# Mutating an antibody Fv against a bacterial putative Se/S carrier protein-like domain

The target is a putative Se/S carrier protein-like domain-containing protein from bacteria.

Target (residues unprefixed): MNQGVVLFHTTTSALRAEKILQKIGLTVKLIPTPRELSSDCGIALRFQLTDREAVEKGLTEAGVDAEIHIMNSAG

Starting Fv (H: heavy, L: light, each numbered sequentially): VH: EVKLEESGGGLVQPGGSMKLSCAASGFTFSDYAMNWVRQSPEKGLEWVAEIDNFGDKPAIYYAESVKERFTILRDDSKSSVYLQMNSLRAEDTGIYYCSRELFGKSPSSFFYLDVWGAGTTVTVSS VL: DIQMTQSPTSLSASVGETVTITCRTSENIDNKLTWYQQKQGKSPQVLVYNTNNLEDGVPSRFSGSGSGTQYSLKINSLQPEDFGTYYCQHLKSVPWTFGGGTKLEIK

A model of the two together, with the target as the first chain:
């Protein structure tokens, strides 16, 4: 139920991150950047919080510059 | 015509080194991730390595059996992908194919290897 | 690694028959399975991707189905050109492992 969101500086980084994370088997989706957050490109990546460590590792190893945020269902 | 052509195979002794090449034509090479797959009678088809198409720092993946011995490289200016193979073993013997990776998103994201070359044969033998 | 168990290992059939080849996976692969045909002396060719999508130019007598950990390739009304070896591959996560193959021979 609880999900995280990754923010990017470019659309290219967002598209690359989706492909990389899916290649390692994660369930992720590109979404419009949530209103309570801001980024340089308007596209974010949503992931399941249980996958947070794998997301961080996958993006770091690929050199993707990104910010990870936790999204609570209370908002 | 979309085409992949491997070269560089041959006979090599255990512990030796070999570099395979794959030349691509008929498509925009820089738009695609590329893969190496090998085939032997004993093990059938085995995925070996992938290099993605993201410029300065491509993501690279290896099968565990070849990790730290093989290096996949690409040169977009030559529309080519390479496989440097070091510390070769008898079990590396087989036909080596390069293949183009297609990524699609409808209805959900998926990958498959849509174009294969004819292969180049590597024989590791004393 | 996700293990792929393909059955049968070999199969003899006559032209005009219908055959089914199966592929079982050690874990759910979310329909991310591709079928290949390999004729003697040639490289593999894609038949069906993502479980049930025919590659362009593949005859409609081929069909794929399945979900979760069990997948099938069905070939209706076999033709002489269908004899060869068939492989499944999962594309869920690297490493992208293949099944052991099914050799389809003329009876």
């Amino acid at each position: 139920m609880n999900q995280g969101v990754v923010l990017f500086h470019t659309t290219t980084s967002a598209l690359r991150a989706e492909k990389i994370l899916q290649k390692i088997g994660l369930t992720v989706k590109l979404i419009p950047t949530p209103r309570e957050l801001s980024s340089d490109c308007g596209i974010a990546l949503r992931f399941q919080l249980t996958d947070r460590e794998a997301v961080e590792k996958g993006l770091t190893e690929a050199g993707v510059d990104a910010e990870i945020h936790i999204m609570n269902s209370a908002g | 015509e979309v085409k992949l052509e491997e070269s560089g195979g041959g006979l090599v002794q255990p512990g030796g080194s070999m570099k395979l090449s794959c030349a691509a034509s008929g498509f925009t090479f820089s738009d695609y991730a590329m893969n190496w797959v090998r085939q032997s009678p004993e093990k059938g088809l085995e995925w070996v390595a992938e290099i993605d198409n993201f410029g300065d720092k491509p993501a690279i993946y290896y099968a565990e059996s070849v990790k730290e011995r093989f290096t996949i490289l690409r040169d977009d200016s030559k529309s080519s992908v390479y496989l440097q193979m070091n510390s070769l073993r008898a079990e590396d013997t087989g036909i080596y194919y390069c293949s183009r990776e297609l990524f699609g998103k409808s209805p959900s994201s998926f990958f498959y290897l849509d174009v294969w070359g004819a292969g180049t044969t590597v024989t590791v033998s004393s | 690694d996700i293990q792929m168990t393909q059955s049968p290992t070999s199969l003899s059939a006559s032209v005009g028959e219908t055959v089914t080849i199966t592929c079982r996976t050690s874990e759910n692969i979310d329909n991310k399975l591709t079928w290949y045909q390999q004729k003697q002396g040639k490289s593999p060719q894609v038949l069906v991707y993502n479980t049930n999508n025919l590659e362009d130019g593949v005859p409609s007598r081929f069909s794929g189905s399945g979900s979760g950990t069990q997948y099938s390739l069905k070939i209706n009304s076999l033709q002489p050109e269908d004899f060869g070896t068939y492989y499944c591959q999962h594309l869920k996560s690297v490493p992208w492992t293949f099944g052991g193959g099914t050799k389809l021979e003329i009876k």

All structures and outcomes here come from computer predictions, and none has been measured in an experiment.

## Round 1: H:S109G/L:K92M/L:V94N

H:S109 starts out hydrogen bonded to target Q22, and L:K92 to the backbone of G25. L:V94 rests against K23 and shares a backbone hydrogen bond with it. Together, the mutations are predicted to be unfavorable for binding.

H:G109 bonds to E18 through its backbone, L:M92 only grazes Q22 and K23, and L:N94 adds a hydrogen bond to K23. However, the H:E101–K23 and H:K105–E18 salt bridges disappear, which may outweigh the new bonds. The starting design stays.

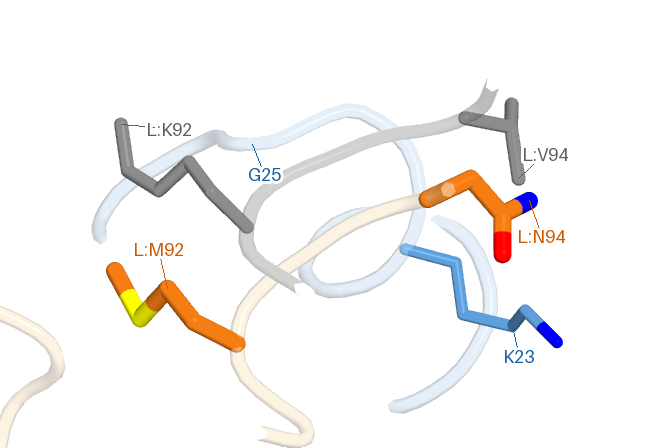
L:K92M and L:V94N near target K23 and G25, with old side chains gray, new ones orange and target residues blue. Throughout, dashed lines are the polar contacts of just the one model drawn; some don't hold up in repeat predictions, and the text doesn't count them.

## Round 2: H:K105S/H:F111Y/L:S93Y

H:K105 forms a salt bridge with E18, H:F111 lies against K19, Q22 and K23, and L:S93 touches I24. Under these mutations, the predicted affinity moves upward, and all three are carried forward.

H:S105 has no lasting contact, H:Y111 covers K19 and K23, and L:Y93 meets G25. Elsewhere, H:K57 reaches A62 and framework residue H:Y61 reaches I24. A better overall fit may make up for the lost salt bridge, though no single mutation can take the credit.

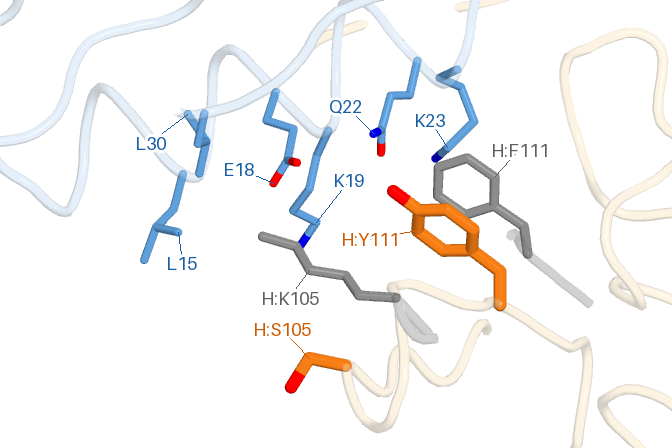
H:F111Y and H:K105S with target E18, K19, Q22 and K23.

## Round 3: H:E101R

H:E101, in CDR-H3, forms a salt bridge with K23. The predicted effect of H:E101R, judged against the best design so far, is a large reduction in binding.

The variant cannot be placed on the target with confidence, so its contacts are unknown. Putting a bulky positive side chain beside a lysine probably turns attraction into repulsion. The glutamate stays.

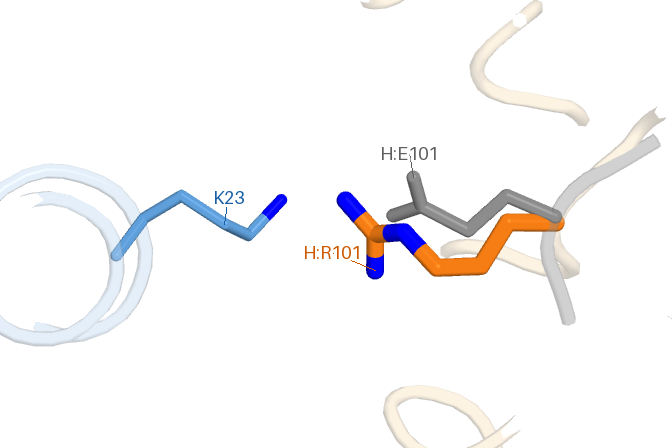
H:E101R laid onto the earlier design's pose, beside target K23.

## Round 4: H:F103D

H:F103, also in CDR-H3, leans on K19. With H:F103D, the modeled binder appears to hold the target more tightly, and this becomes the best design so far.

The aspartate makes a salt bridge with K19. A ring can cover a lysine's hydrocarbon stem, but from this position, pairing with its charged tip seems to be worth more.

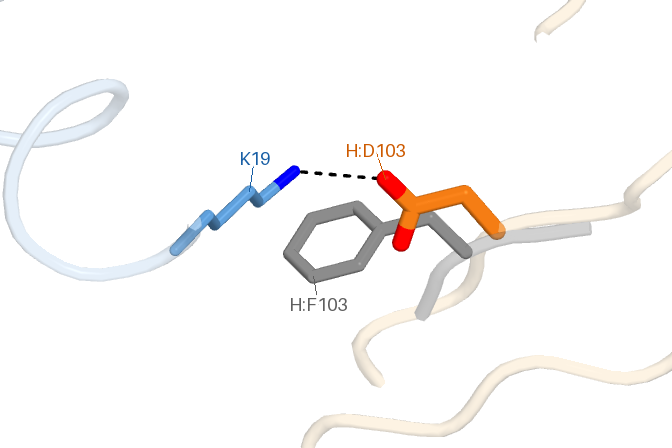
H:F103D beside target K19.

## Round 5: H:D52N/H:Y111S/L:Y93S

H:D52 pairs with R16, H:Y111 sits against K23, and L:Y93 touches G25. The modeled complex suggests that this combination loosens binding, so it is dropped.

Neither H:N52 nor H:S111 holds a stable contact, while L:S93 returns to I24. H:F54 gains a backbone hydrogen bond to R16 and a contact with I20, as H:K57 and H:A59 lose theirs. Removing either the charge or the rings could account for the decline.

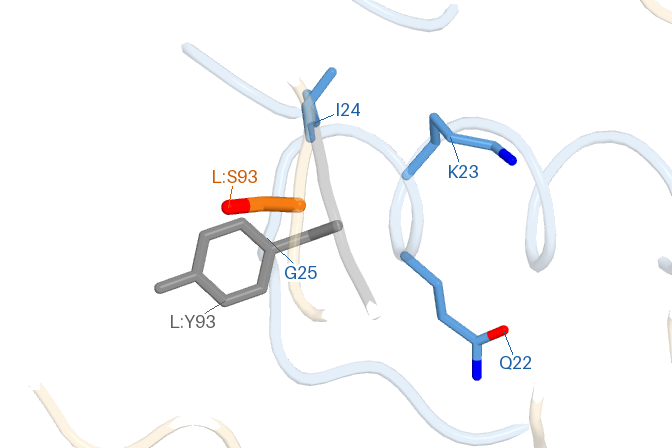
L:Y93S with target Q22, K23, I24 and G25.

## Round 6: H:S109N

In the best design so far, H:S109 has no consistent contact with the target. The H:S109N variant's predicted hold is firmer, and the mutation is kept.

Asparagine hydrogen bonds to E18 and Q22 and lies against K19, although L:V94 loses its packing against K23. The longer side chain, whose amide both donates and accepts hydrogen bonds, likely reaches polar groups on this helix that serine cannot hold reliably.

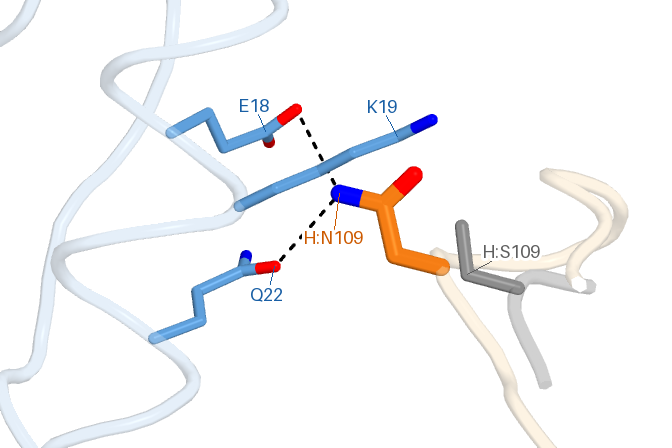
H:S109N with target E18, K19 and Q22.

## Round 7: H:Y111W

H:Y111 rests against K23. H:Y111W is predicted to be neutral for binding, so tyrosine stays.

Tryptophan touches both K19 and K23. There is apparently room for a larger ring, but the extra coverage brings no clear benefit.

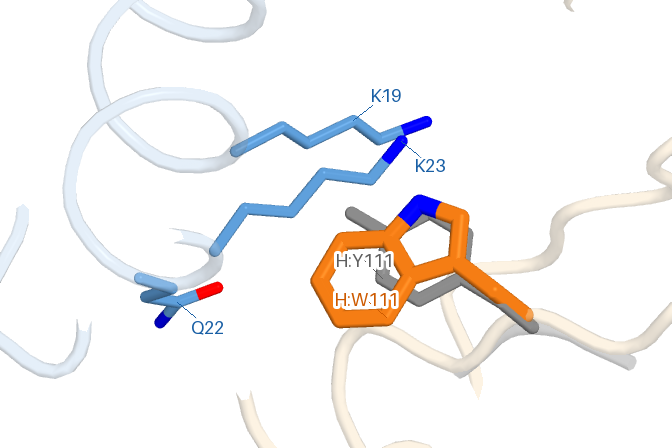
H:Y111W with target K19, Q22 and K23.

## Round 8: L:V94A

L:V94, in CDR-L3, now contacts K23 only through their backbone hydrogen bond. Under L:V94A, the computed affinity falls sharply, and the mutation is discarded.

Alanine keeps that bond, while H:E50 loses its packing against K23. These small changes do not explain so large a drop. Valine's branched side chain may help shape the pocket around the lysine.

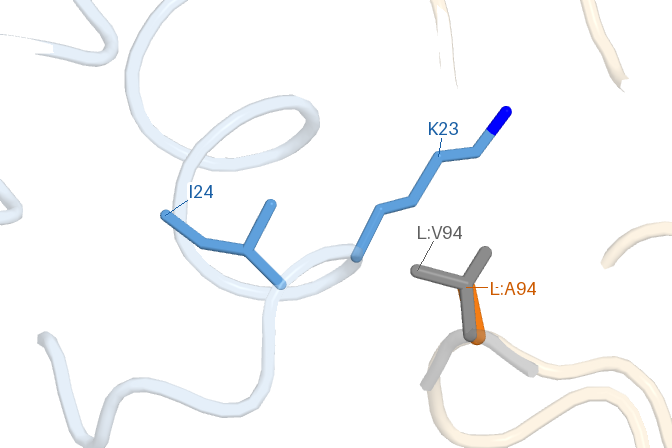
L:V94A near target K23 and I24.

## Round 9: H:K57P

H:K57, in CDR-H2, hydrogen bonds to R16 through its backbone and touches A62 and G63. The modeled effect of H:K57P is a large reduction in binding, so lysine stays.

Proline keeps the backbone bond but leaves A62 and G63. H:F54 gains contact with K19, while the H:D52–R16 salt bridge and the H:N109–E18 hydrogen bond are lost. Proline's restricted backbone may distort the loop and pull H:D52 out of position.

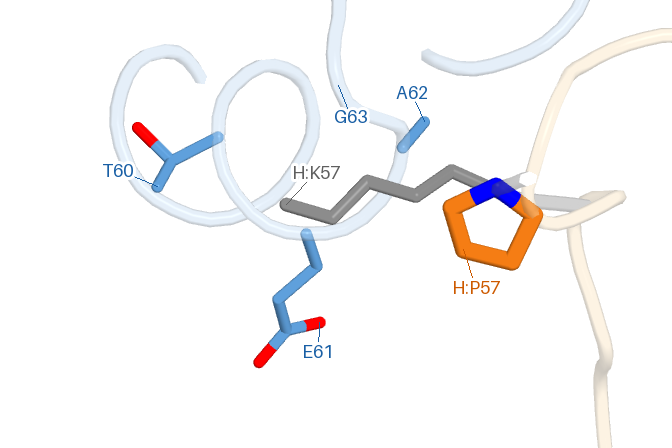
H:K57P near target T60, E61, A62 and G63.

## Round 10: H:Y111Q

H:Y111 sets its ring against K23. With H:Y111Q, the binder is predicted to bind less tightly, and tyrosine is retained.

Glutamine only brushes K23. L:V94 regains packing against that lysine, but H:E50 loses it, and H:N109 lets go of E18 and K19. The ring probably supports its neighbors as well as covering K23, which a flexible amide does less well.

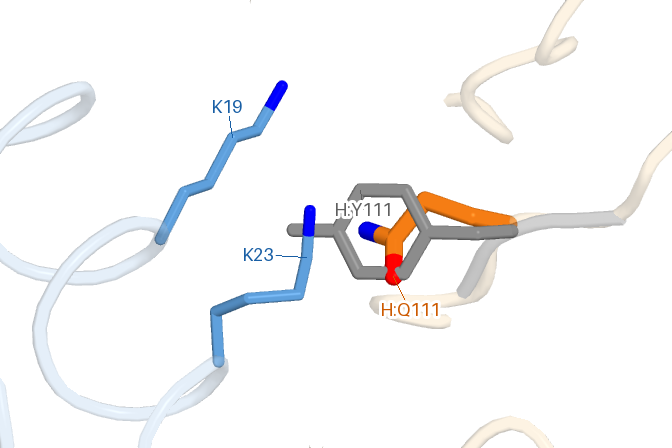
H:Y111Q with target K19 and K23.

## Round 11: H:K57M/H:Y111Q/L:W96D

H:K57 contacts R16, A62 and G63, while H:Y111 and L:W96 both flank K23. The model suggests that these mutations greatly loosen binding, and none is kept.

H:M57 preserves the lysine's contacts, H:Q111 hardly reaches K23, and L:D96 finds no stable partner. H:E101 gains a salt bridge to K19, which H:N109 no longer touches. The drop exceeds that of H:Y111Q alone, plausibly because K23 loses another aromatic wall, though L:W96D is not tested separately.

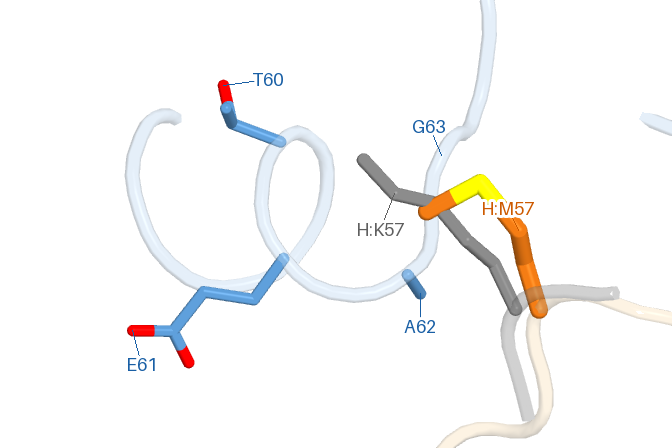
H:K57M near target T60, E61, A62 and G63.

## Round 12: H:K57S

H:K57 again starts with its backbone bonded to R16, and in contact with A62 and G63. The H:K57S variant's predicted hold is neither firmer nor looser, so the design is unchanged.

Serine keeps only the backbone bond. The A62 and G63 contacts therefore seem dispensable, which supports reading proline's penalty as a matter of loop shape.

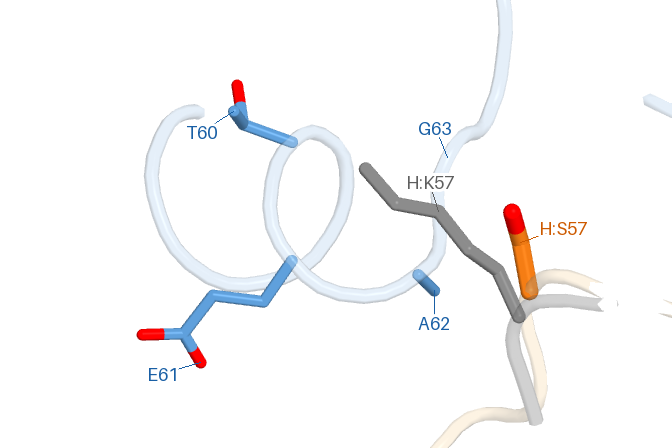
H:K57S near target T60, E61, A62 and G63.

## Round 13: H:Y111S/L:Y93S/L:V94E

H:Y111 touches K23, L:Y93 now touches both K23 and G25, and L:V94 makes its backbone bond to K23. This set is predicted to be strongly unfavorable for binding and is not adopted.

Both serines merely skim the target, and H:N109 loses contact with K19. L:E94 keeps the backbone bond and lies against K23 without forming a salt bridge. The lost rings, the replaced valine or both may be responsible.

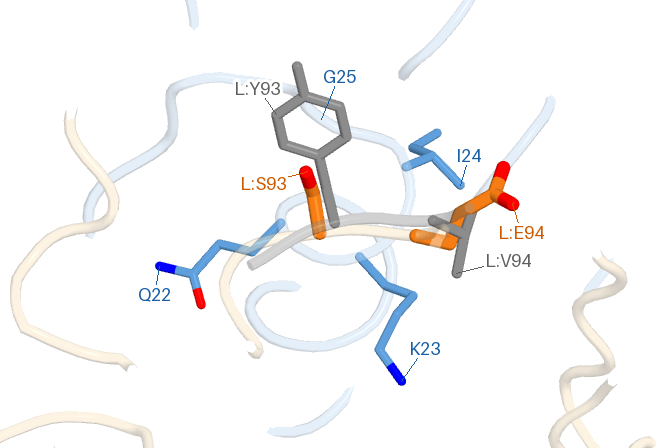
L:Y93S and L:V94E with target Q22, K23, I24 and G25.

## Round 14: H:F54Y/H:D103G/H:Y111F

H:F54 lies against R16, H:D103 pairs with K19, and H:Y111 covers K23. Under these mutations, the expected affinity moves downward, so all three original side chains stay.

H:Y54 still meets R16, and H:F111 touches K19 and K23, but H:G103 has no lasting contact. H:S106 gains a hydrogen bond to E18, while H:N109 slips off K19. The missing salt bridge is the likeliest cause, in line with round 4, although the ring swaps could contribute.

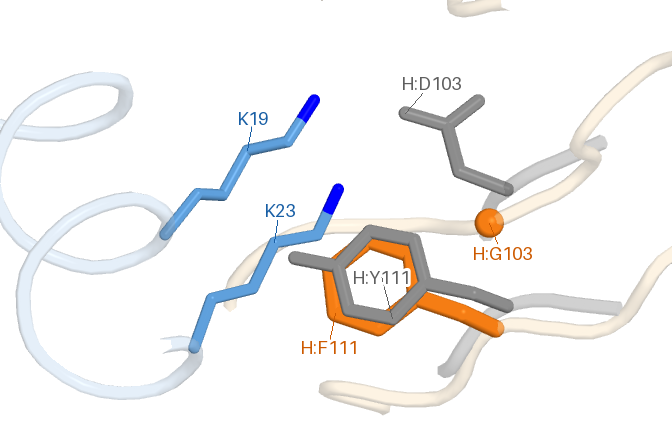
H:Y111F and H:D103G with target K19 and K23.

## Round 15: H:E50W

H:E50, in CDR-H2, lies against K23 and forms a salt bridge with it. The computed effect of H:E50W is a large reduction in binding, and glutamate is retained.

Tryptophan touches I20 and K23 but cannot pair with a charge. H:K57 loses R16 and A62, H:A59 shifts from I20 to A62, and H:E101 gains a salt bridge to K19. The ring probably both deprives K23 of a partner and crowds the loop.

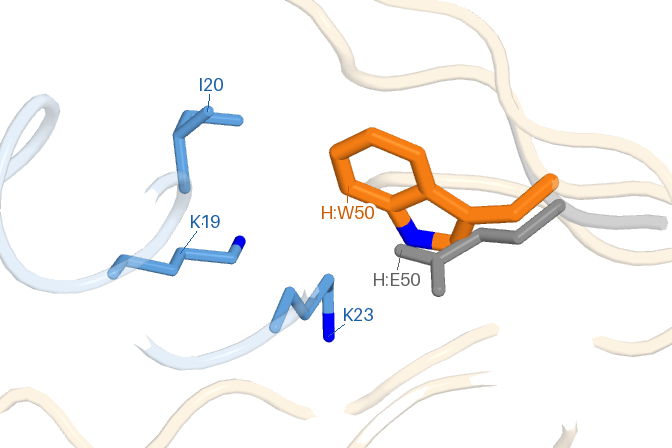
H:E50W with target K19, I20 and K23.

## Round 16: H:D52I

H:D52 forms a salt bridge with R16. With H:D52I, the binder is predicted to bind far less tightly, so aspartate stays.

No reliable bound structure emerges, leaving the new contacts unknown. A branched hydrocarbon cannot pair with arginine and may also disturb CDR-H2. The decline in round 5, which included H:D52N, is consistent with a need for the charge.

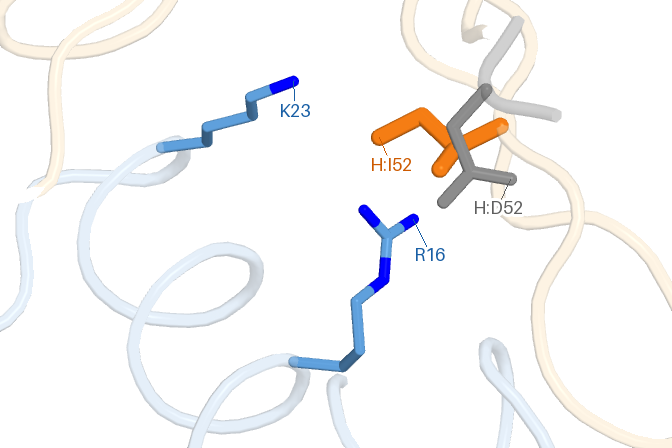
H:D52I near target R16 and K23.

## Round 17: H:K57T

H:K57 bonds to R16 through its backbone and rests on A62 and G63. The modeled complex suggests that H:K57T leaves binding about the same, and it is not carried forward.

Threonine keeps the R16 bond and the G63 contact, and hydrogen bonds to the backbone of A62. As with serine, contacts along this edge seem to matter little.

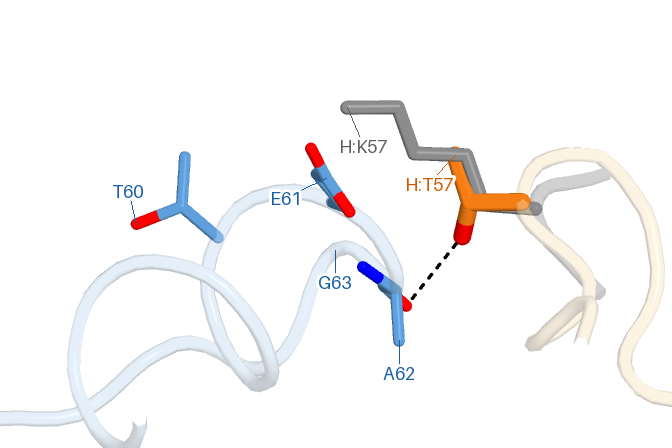
H:K57T near target T60, E61, A62 and G63.

## Round 18: H:Y111E

H:Y111 lies alongside K23. Judged against the best design so far, the H:Y111E variant's predicted hold is looser, and tyrosine stays.

Glutamate forms salt bridges with K19 and K23, yet the surroundings shift as they do with glutamine. L:V94 gains packing against K23, H:E50 loses it, and H:N109 releases E18 and K19. Both lysines already have acidic partners, so more charge probably cannot repay the loss of the ring.

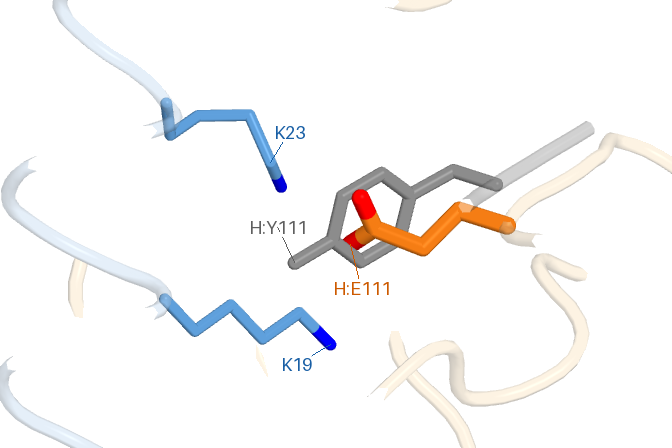
H:Y111E with target K19 and K23.

## What this target wants from a binder

The best design overall comes from round 6. It carries H:F103D/H:K105S/H:S109N/H:F111Y/L:S93Y and is predicted to bind far better than the starting design, with a confidently modeled interface.

Final design: VH: EVKLEESGGGLVQPGGSMKLSCAASGFTFSDYAMNWVRQSPEKGLEWVAEIDNFGDKPAIYYAESVKERFTILRDDSKSSVYLQMNSLRAEDTGIYYCSRELDGSSPSNFYYLDVWGAGTTVTVSS VL: DIQMTQSPTSLSASVGETVTITCRTSENIDNKLTWYQQKQGKSPQVLVYNTNNLEDGVPSRFSGSGSGTQYSLKINSLQPEDFGTYYCQHLKYVPWTFGGGTKLEIK

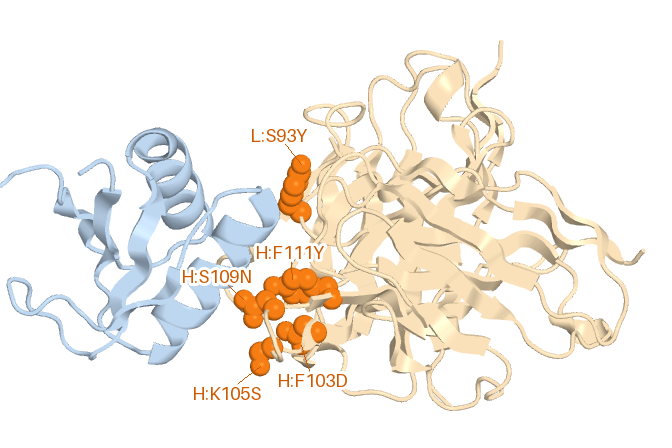
The whole final complex, with the target pale blue, the binder pale orange and side chains that differ from the start as orange spheres.

The predictions favor an acidic partner for each basic residue on the target's R16–K23 helical stretch: H:D52 for R16, H:D103 for K19, and H:E50 and H:E101 for K23. They also favor an amide at H:109, where asparagine bonds to E18 and Q22.

K23 is the center of the interface, and the modeled binder surrounds it with the rings of H:Y61, H:Y111, L:Y93 and L:W96. Only H:111 among these is tested alone, and there tyrosine and tryptophan do about equally well. Valine is favored over alanine at L:94, although both make the backbone bond to K23. H:57 is more forgiving, accepting lysine, serine or threonine.

The predictions argue against a positive charge at H:101, hydrophobic replacements at H:50 or H:52, proline at H:57, and glutamine or glutamate at H:111. A new salt bridge is favored where it gives a target charge a missing partner, as at H:103, but not where it costs the ring beside K23.